Tuning a minibinder against a bacterial heme oxygenase

The surface that the binder covered was a largely helical part of the biliverdin-producing heme oxygenase from Lichenihabitans psoromatis, a hydrophobic pocket bordered by charged side chains. The binder was a 63-residue miniprotein. All structures and outcomes here came from computation, and no affinity was measured.

Target sequence: MDNDVSTERSAINPHLGLRDATAPWHASTERAFEQFDLRHREGYVAFLLAQAGALLPLEDAVQQNGIDRFIADWGVRRRGSFVLADLERLGVPLERIPACHLPVGAYDPLAIAYVLEGSRHGARVLLRRMLTGDAVLADATMFLGQPFQAKQWTIFLDILRQNRGQPDQQAHLQETGIAGFRLFTQSAKMVAG

Starting binder sequence: MIDEEFLAIFEEIIETSGDDDDVVERLVEILEKRFKNGPRQYSFFFLFFIFIEFFELLEERRR

The two are predicted to dock like this:
Amino acid sequence: MDNDVSTERSAINPHLGLRDATAPWHASTERAFEQFDLRHREGYVAFLLAQAGALLPLEDAVQQNGIDRFIADWGVRRRGSFVLADLERLGVPLERIPACHLPVGAYDPLAIAYVLEGSRHGARVLLRRMLTGDAVLADATMFLGQPFQAKQWTIFLDILRQNRGQPDQQAHLQETGIAGFRLFTQSAKMVAG
Amino acid sequence: MIDEEFLAIFEEIIETSGDDDDVVERLVEILEKRFKNGPRQYSFFFLFFIFIEFFELLEERRR
Repeated sequence: MDNDVSTERSAINPHLGLRDATAPWHASTERAFEQFDLRHREGYVAFLLAQAGALLPLEDAVQQNGIDRFIADWGVRRRGSFVLADLERLGVPLERIPACHLPVGAYDPLAIAYVLEGSRHGARVLLRRMLTGDAVLADATMFLGQPFQAKQWTIFLDILRQNRGQPDQQAHLQETGIAGFRLFTQSAKMVAG
Repeated sequence: MIDEEFLAIFEEIIETSGDDDDVVERLVEILEKRFKNGPRQYSFFFLFFIFIEFFELLEERRR
């Protein structure tokens, strides 16, 4: 019988296990996105392309894996159409979106939602800084300008707690979260390369 | 590990806010003012990390 305190904390608080397990990949994604200067058209376009390359397949995967069982209003949280609208407004061909591959398989939809919903918090900070830059960027604010309510995050964390599974399901949650961050890193590197 | 600069910002917001509804807006306002015209650039995912750490501290203080 294993009484490891770290294992018990992860079993009780699945969001803590998810945060800790994904931290190295989260940090890699930070570094990969750091290069995009959102105040200049070229940098903002690269940012949007990198976002689209991961956001679109992840939004498909989360829907295909049944996110509606846990978050009934998921449809209003999707942002893929806003990234595409912004790219169109900036005259960017959608063929430039990286073709990132999410391997065929079962994914934990709550882990995908963690990566996607957690990323909403900073969008307003980026929007306000972006709008100090090139004037054309004011035409392409659909993605960063989406409304956000702080309570949505705490509600999501409660959903995670209410749906905490057995240790193998928690390991699967963590593996899916890692895959989510890795896809964003892959997309950003393809845009930069 | 979040650095002392962000911890000080978090503590000020938590100590001076009357309710949870405005704490995100206040953090956004402070970050925007500090970084609007400064040399430092934050990535989208770094801000994700910052806000997750803020919510963890807020939850700790409310319990």

At the start, the binder's third helix placed Phe44, Phe45 and Phe48 in the pocket. Its second helix lay along the target's Arg124, Val125, Arg128 and Arg129, and the loop between the two helices reached the target's Glu34 to Asp37. Each design was made from the best so far, called the template, and compared with it.

The first design put glutamate in place of Phe35, serine in place of Phe49 and glutamine in place of Ile52, and it ranked better. Glu35 formed a salt bridge with the target's Arg129. Ser49 hydrogen-bonded to the target's Glu30, which the phenylalanine had only grazed. Gln52 traded packing on the target's Trp153 for contact with Arg19 and a hydrogen bond to Tyr114. Polar groups plausibly suited these polar neighbors, though no single substitution could be credited. This design became the template.

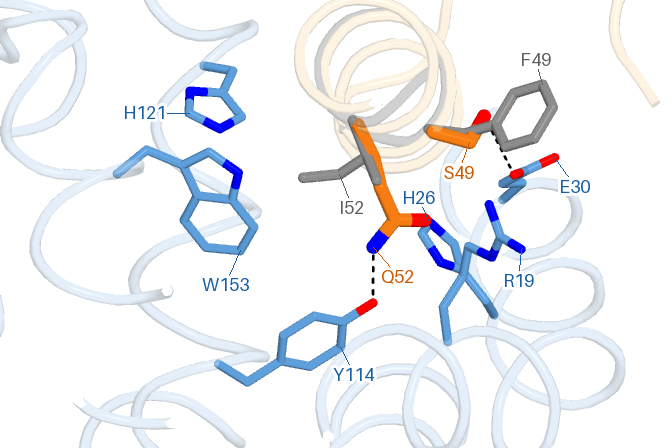
Glutamine in place of Ile52 and serine in place of Phe49 near the target's Arg19, His26, Glu30 and Tyr114, with old side chains gray, new ones orange and target residues blue. Only one of the repeated predictions is pictured each time, with dashes for its possible hydrogen bonds; some don't hold up in repeat predictions, and the text doesn't count them.

Isoleucine in place of Leu31, in the second helix, left the ranking about the same. Both isomers packed against the target's Val125, so the branching seemed to matter little. The template kept leucine.

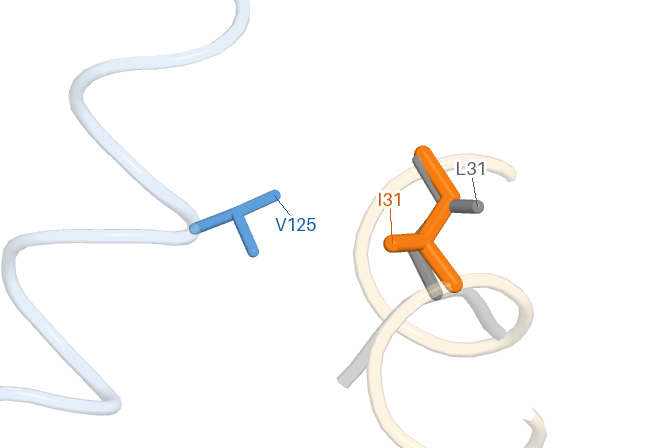
Isoleucine in place of Leu31, beside the target's Val125.

With tryptophan in place of Phe48, predicted affinity was lower. The larger ring touched the same target residues: His26, Tyr114, Val115, Gly118, Ser119 and Phe181. The contacts did not explain the drop, although a pocket already filled by phenylalanine may have had little room to spare.

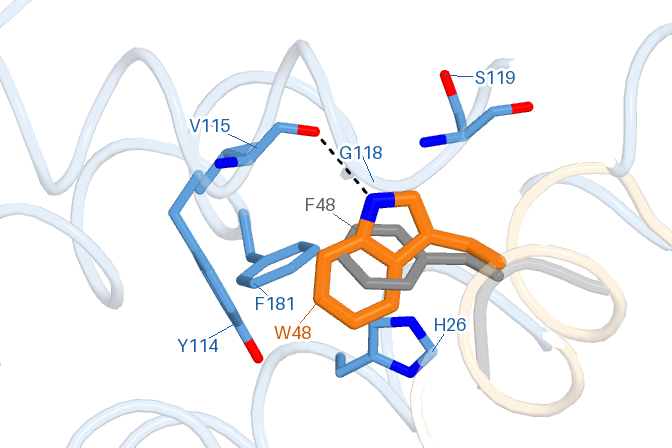
Tryptophan in place of Phe48, among the target's His26, Tyr114, Val115, Gly118, Ser119 and Phe181.

Tryptophan in place of Glu35, at the end of the second helix, was predicted to be damaging. It spread over the target's Val125, Leu126 and Arg129, but the salt bridge disappeared, and the binder's Gln41 and Tyr42 lost their contacts with Arg129. The bulky ring may have disturbed the loop's approach to that arginine.

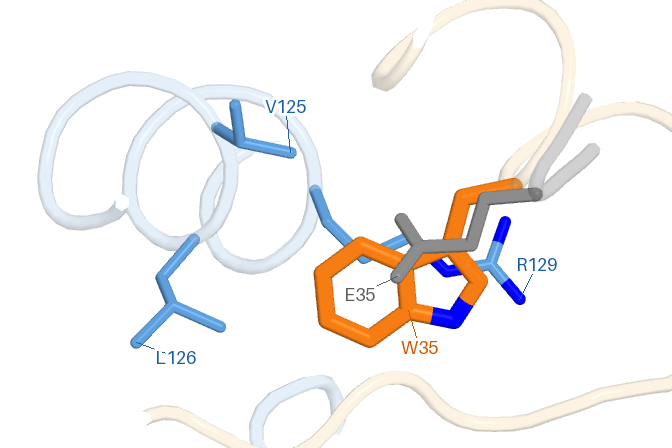
Tryptophan in place of Glu35, with the target's Val125, Leu126 and Arg129.

Aspartate in place of Glu56, in the third helix, was predicted to be tolerated. The shorter acid preserved the salt bridge to the target's Arg19, giving up packing there while hydrogen-bonding to His15 and touching Leu16. With no net gain, glutamate stayed.

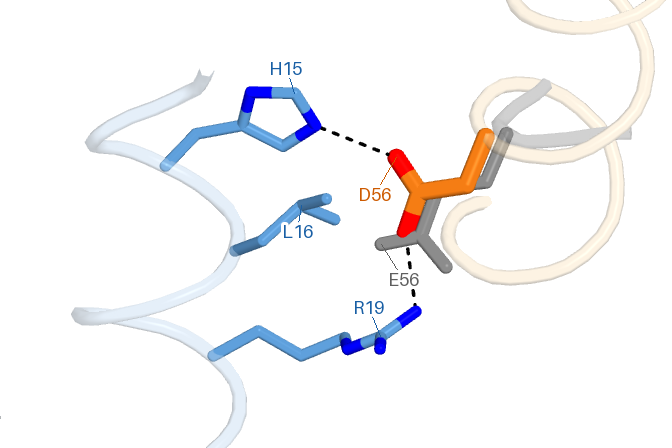
Aspartate in place of Glu56, near the target's His15, Leu16 and Arg19.

A design with lysine in place of Phe51, leucine in place of Gln52 and tyrosine in place of Phe55 ranked far worse. Lys51 hydrogen-bonded to the target's His121 but no longer covered Gly122, and Leu52 could not form the hydrogen bond to Tyr114. Tyr55 made no stable contact, whereas phenylalanine had rested on the target's His121, Ala150 and Trp153. The whole binder shifted, suggesting that this stretch of the third helix helped to seat it, but the blame could not be divided.

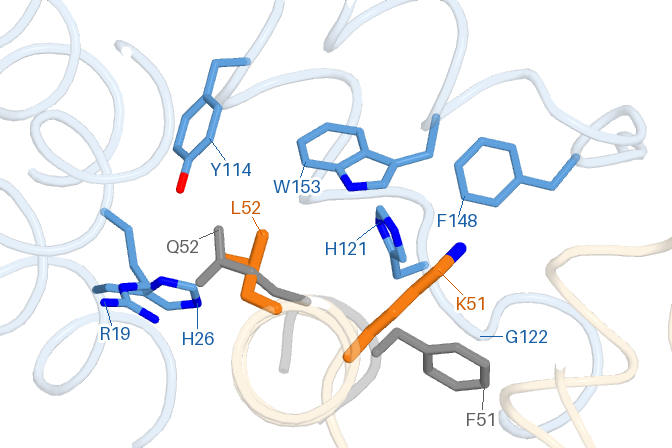
Leucine in place of Gln52 and lysine in place of Phe51, with the target's Arg19, Tyr114, His121, Gly122 and Trp153.

Threonine in place of Asp21 made no appreciable difference to predicted affinity. This loop position lost its hydrogen bond to the backbone of the target's Ala150, a peripheral contact that appeared dispensable. The template was unchanged.

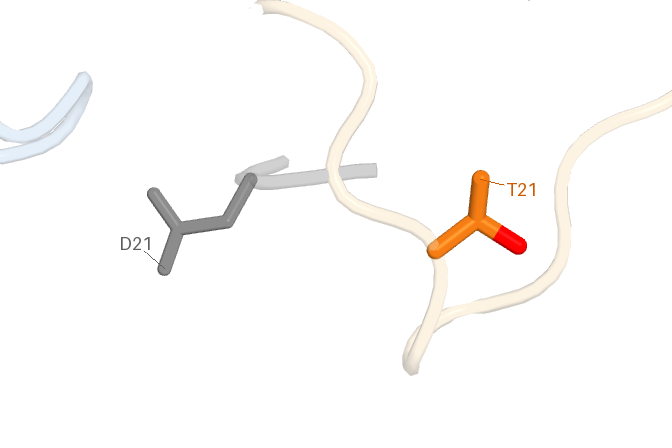
Threonine in place of Asp21, with the old binder laid onto the new pose and no target residue near enough to be drawn.

Serine in place of Glu35 was expected to enhance affinity. The salt bridge to the target's Arg129 gave way to a backbone hydrogen bond, while the binder's Glu32 gained a salt bridge to Arg124 and packing on Val125. Given the tryptophan result, a small side chain may have let this helix settle more favorably. The serine was carried into the template.

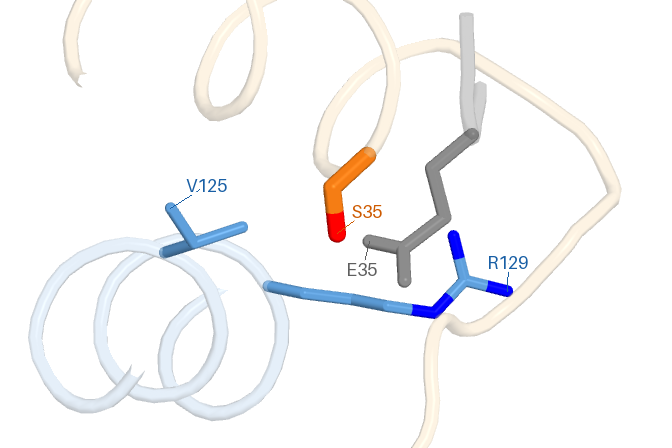
Serine in place of Glu35, beside the target's Val125 and Arg129.

Predicted affinity fell with valine in place of Glu32. Valine still touched the target's Val125 and Arg128, but it could not replace the glutamate's salt bridges to Arg124 and Arg128. A long acidic side chain seemed better matched to this positively charged ridge.

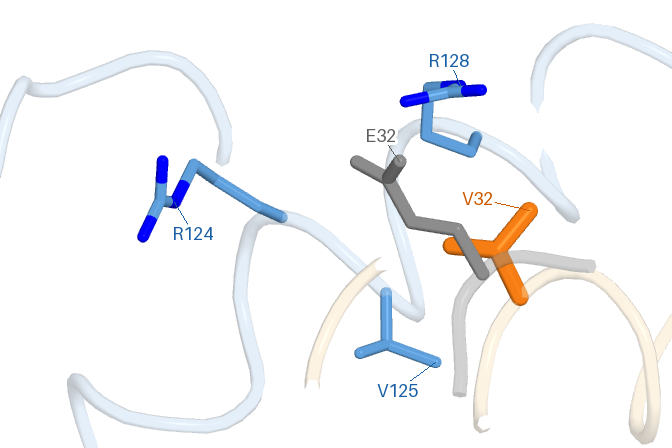
Valine in place of Glu32, facing the target's Arg124, Val125 and Arg128.

Histidine in place of Gln41, in the connecting loop, ranked worse. Glutamine had hydrogen-bonded to the backbone of the target's Phe36 and Leu38 and packed against Leu38 and Arg129. Histidine merely brushed the target's Glu34 and Arg129, perhaps because its rigid ring could not present its polar atoms in the same way.

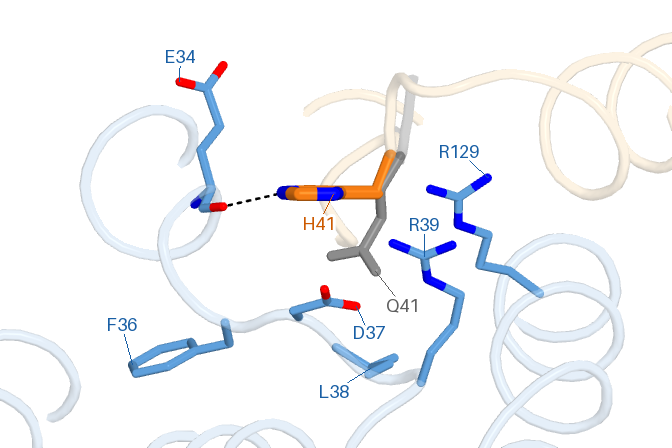
Histidine in place of Gln41, near the target's Glu34, Phe36, Leu38 and Arg129.

Asparagine in place of the same Gln41 ranked about level with the template. It hydrogen-bonded to the backbone of the target's Glu34 and Phe36, and also to Arg129. Together, these variants suggested that an amide mattered more than its exact reach. Glutamine was retained.

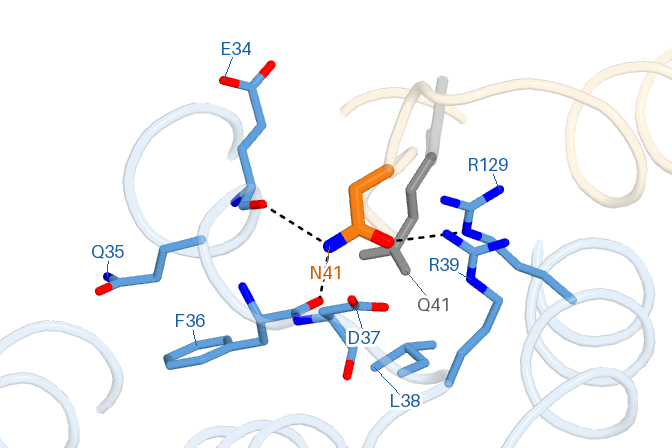
Asparagine in place of Gln41, near the target's Glu34, Phe36, Asp37 and Arg129.

Arginine in place of Phe46, in the third helix, was predicted to be neutral and was not adopted. Both residues lay against the target's Glu30, and no salt bridge appeared. Placing opposite charges close together was evidently not enough.

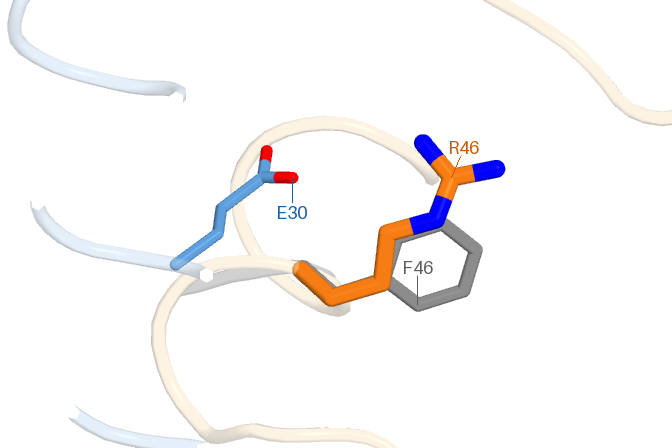
Arginine in place of Phe46, beside the target's Glu30.

Tryptophan in place of Phe48, now on the template carrying Ser35, was expected to reduce affinity. Its target partners again matched those of phenylalanine, and this time the neighboring Ser49 of the binder lost its hydrogen bond to the target's Glu30. The repeated result supported the idea that the larger ring fitted less well.

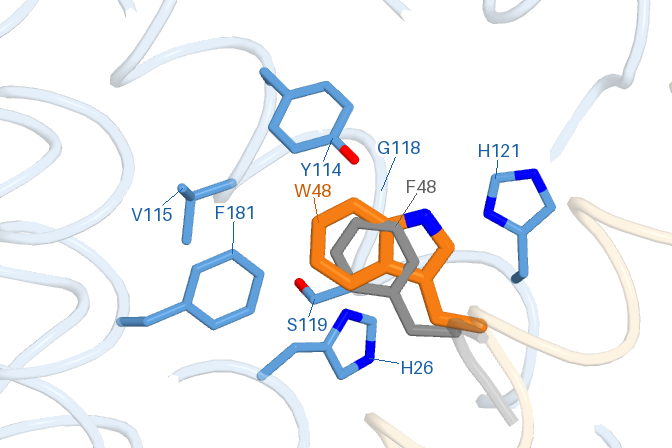
Tryptophan in place of Phe48, with the target's His26, Tyr114, Gly118, Ser119 and Phe181.

With valine in place of Tyr42, in the connecting loop, predicted affinity was much lower. Neither residue did more than graze the target, so direct contacts did not explain the loss. The binder's Glu32 did lose its hold on the target's Arg124 and Val125, hinting that tyrosine supported the arrangement of the loop and second helix.

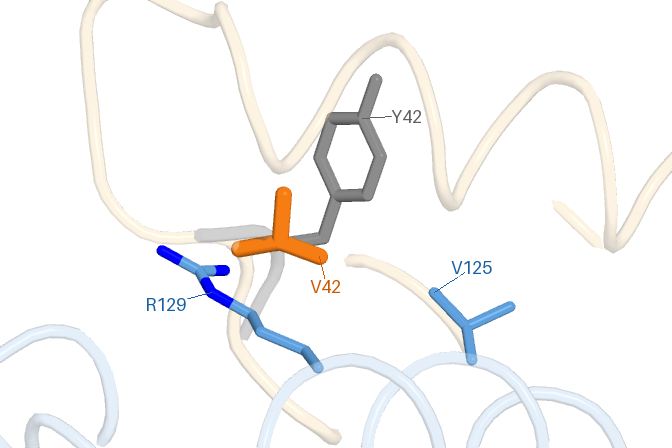
Valine in place of Tyr42, near the target's Val125 and Arg129.

Glutamate in place of Val28, in the second helix, was predicted to be advantageous. Valine had simply packed against the target's Arg124, whereas glutamate formed a salt bridge with it, probably a better use of that charged neighbor. The binder's Arg40 also gained a salt bridge to the target's Glu34. This design became the template.

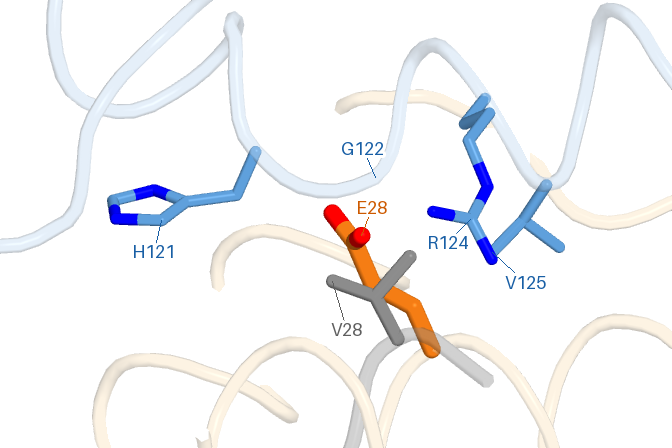
Glutamate in place of Val28, with the target's His121, Gly122, Arg124 and Val125.

Combining methionine in place of Arg40, tyrosine in place of Phe44 and tyrosine in place of Leu47 gave a design that ranked far worse. Met40 lost the salt bridge to the target's Glu34. Tyr44 added hydrogen bonds to the target's Arg79 and the backbone of Ser119, while Tyr47 kept leucine's partners, Gly122, Val125 and Leu126. Lost charge pairing, crowding or the cost of burying hydroxyl groups could each have outweighed the new bonds.

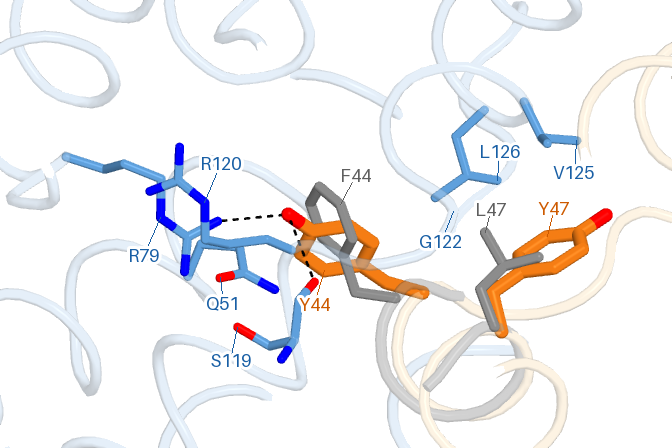
Tyrosine in place of both Phe44 and Leu47, with the target's Arg79, Ser119, Gly122, Val125 and Leu126.

Leucine in place of Phe44, leucine in place of Gln52 and lysine in place of Arg63 were together expected to reduce affinity. Leu44 no longer reached the target's Phe47, Phe143 or Leu144, and Leu52 lost glutamine's hydrogen bonds to His15 and Tyr114. The binder's terminal residue had hardly met the target in either form. The emptier pocket and the missing bonds were likely causes, though neither was tested alone.

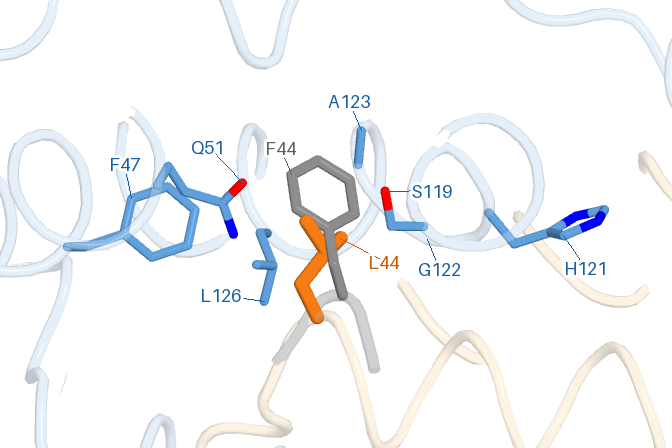
Leucine in place of Phe44, among the target's Phe47, Ser119, Gly122, Ala123 and Leu126.

The best design overall was the template carrying Glu28, Ser35, Ser49 and Gln52. It ranked far better than the starting binder, and its interface was predicted with confidence.

Final binder sequence: MIDEEFLAIFEEIIETSGDDDDVVERLEEILEKRSKNGPRQYSFFFLFSIFQEFFELLEERRR

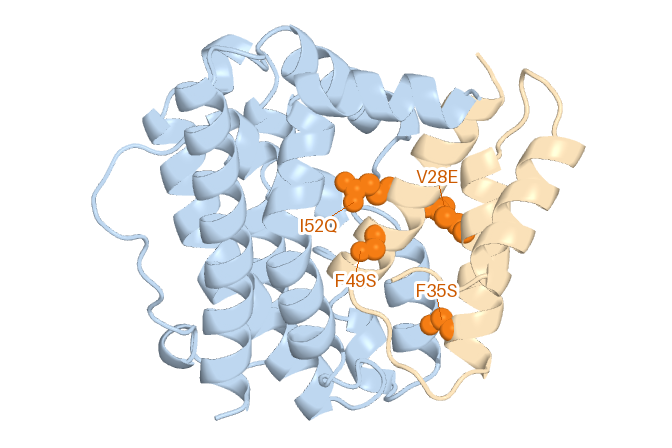
The final complex, with the target pale blue, the binder pale orange and the side chains that differ from the start as orange spheres.

The predictions favored a hydrophobic center with polar partners matched to the target's rim. The binder's Phe44, Phe45 and Phe48 filled the pocket, supported by Leu47, Phe51 and Phe55, although only position 48 among these was varied alone. Acids at binder positions 28 and 32 suited the target's Arg124, as did small serine at 35 beside Arg129 and an amide at 41 against the target's loop backbone. Tyrosine was preferred to valine at 42, and Ser49 and Gln52, introduced together, supplied hydrogen bonds to the target's His26, Glu30, His15 and Tyr114. Binder positions 21, 31, 46 and 56 tolerated the alternatives tried. The predictions argued against tryptophan at 35 or 48, valine at 32 and histidine at 41, and, less directly, against combinations that replaced the phenylalanines at 44, 51 or 55.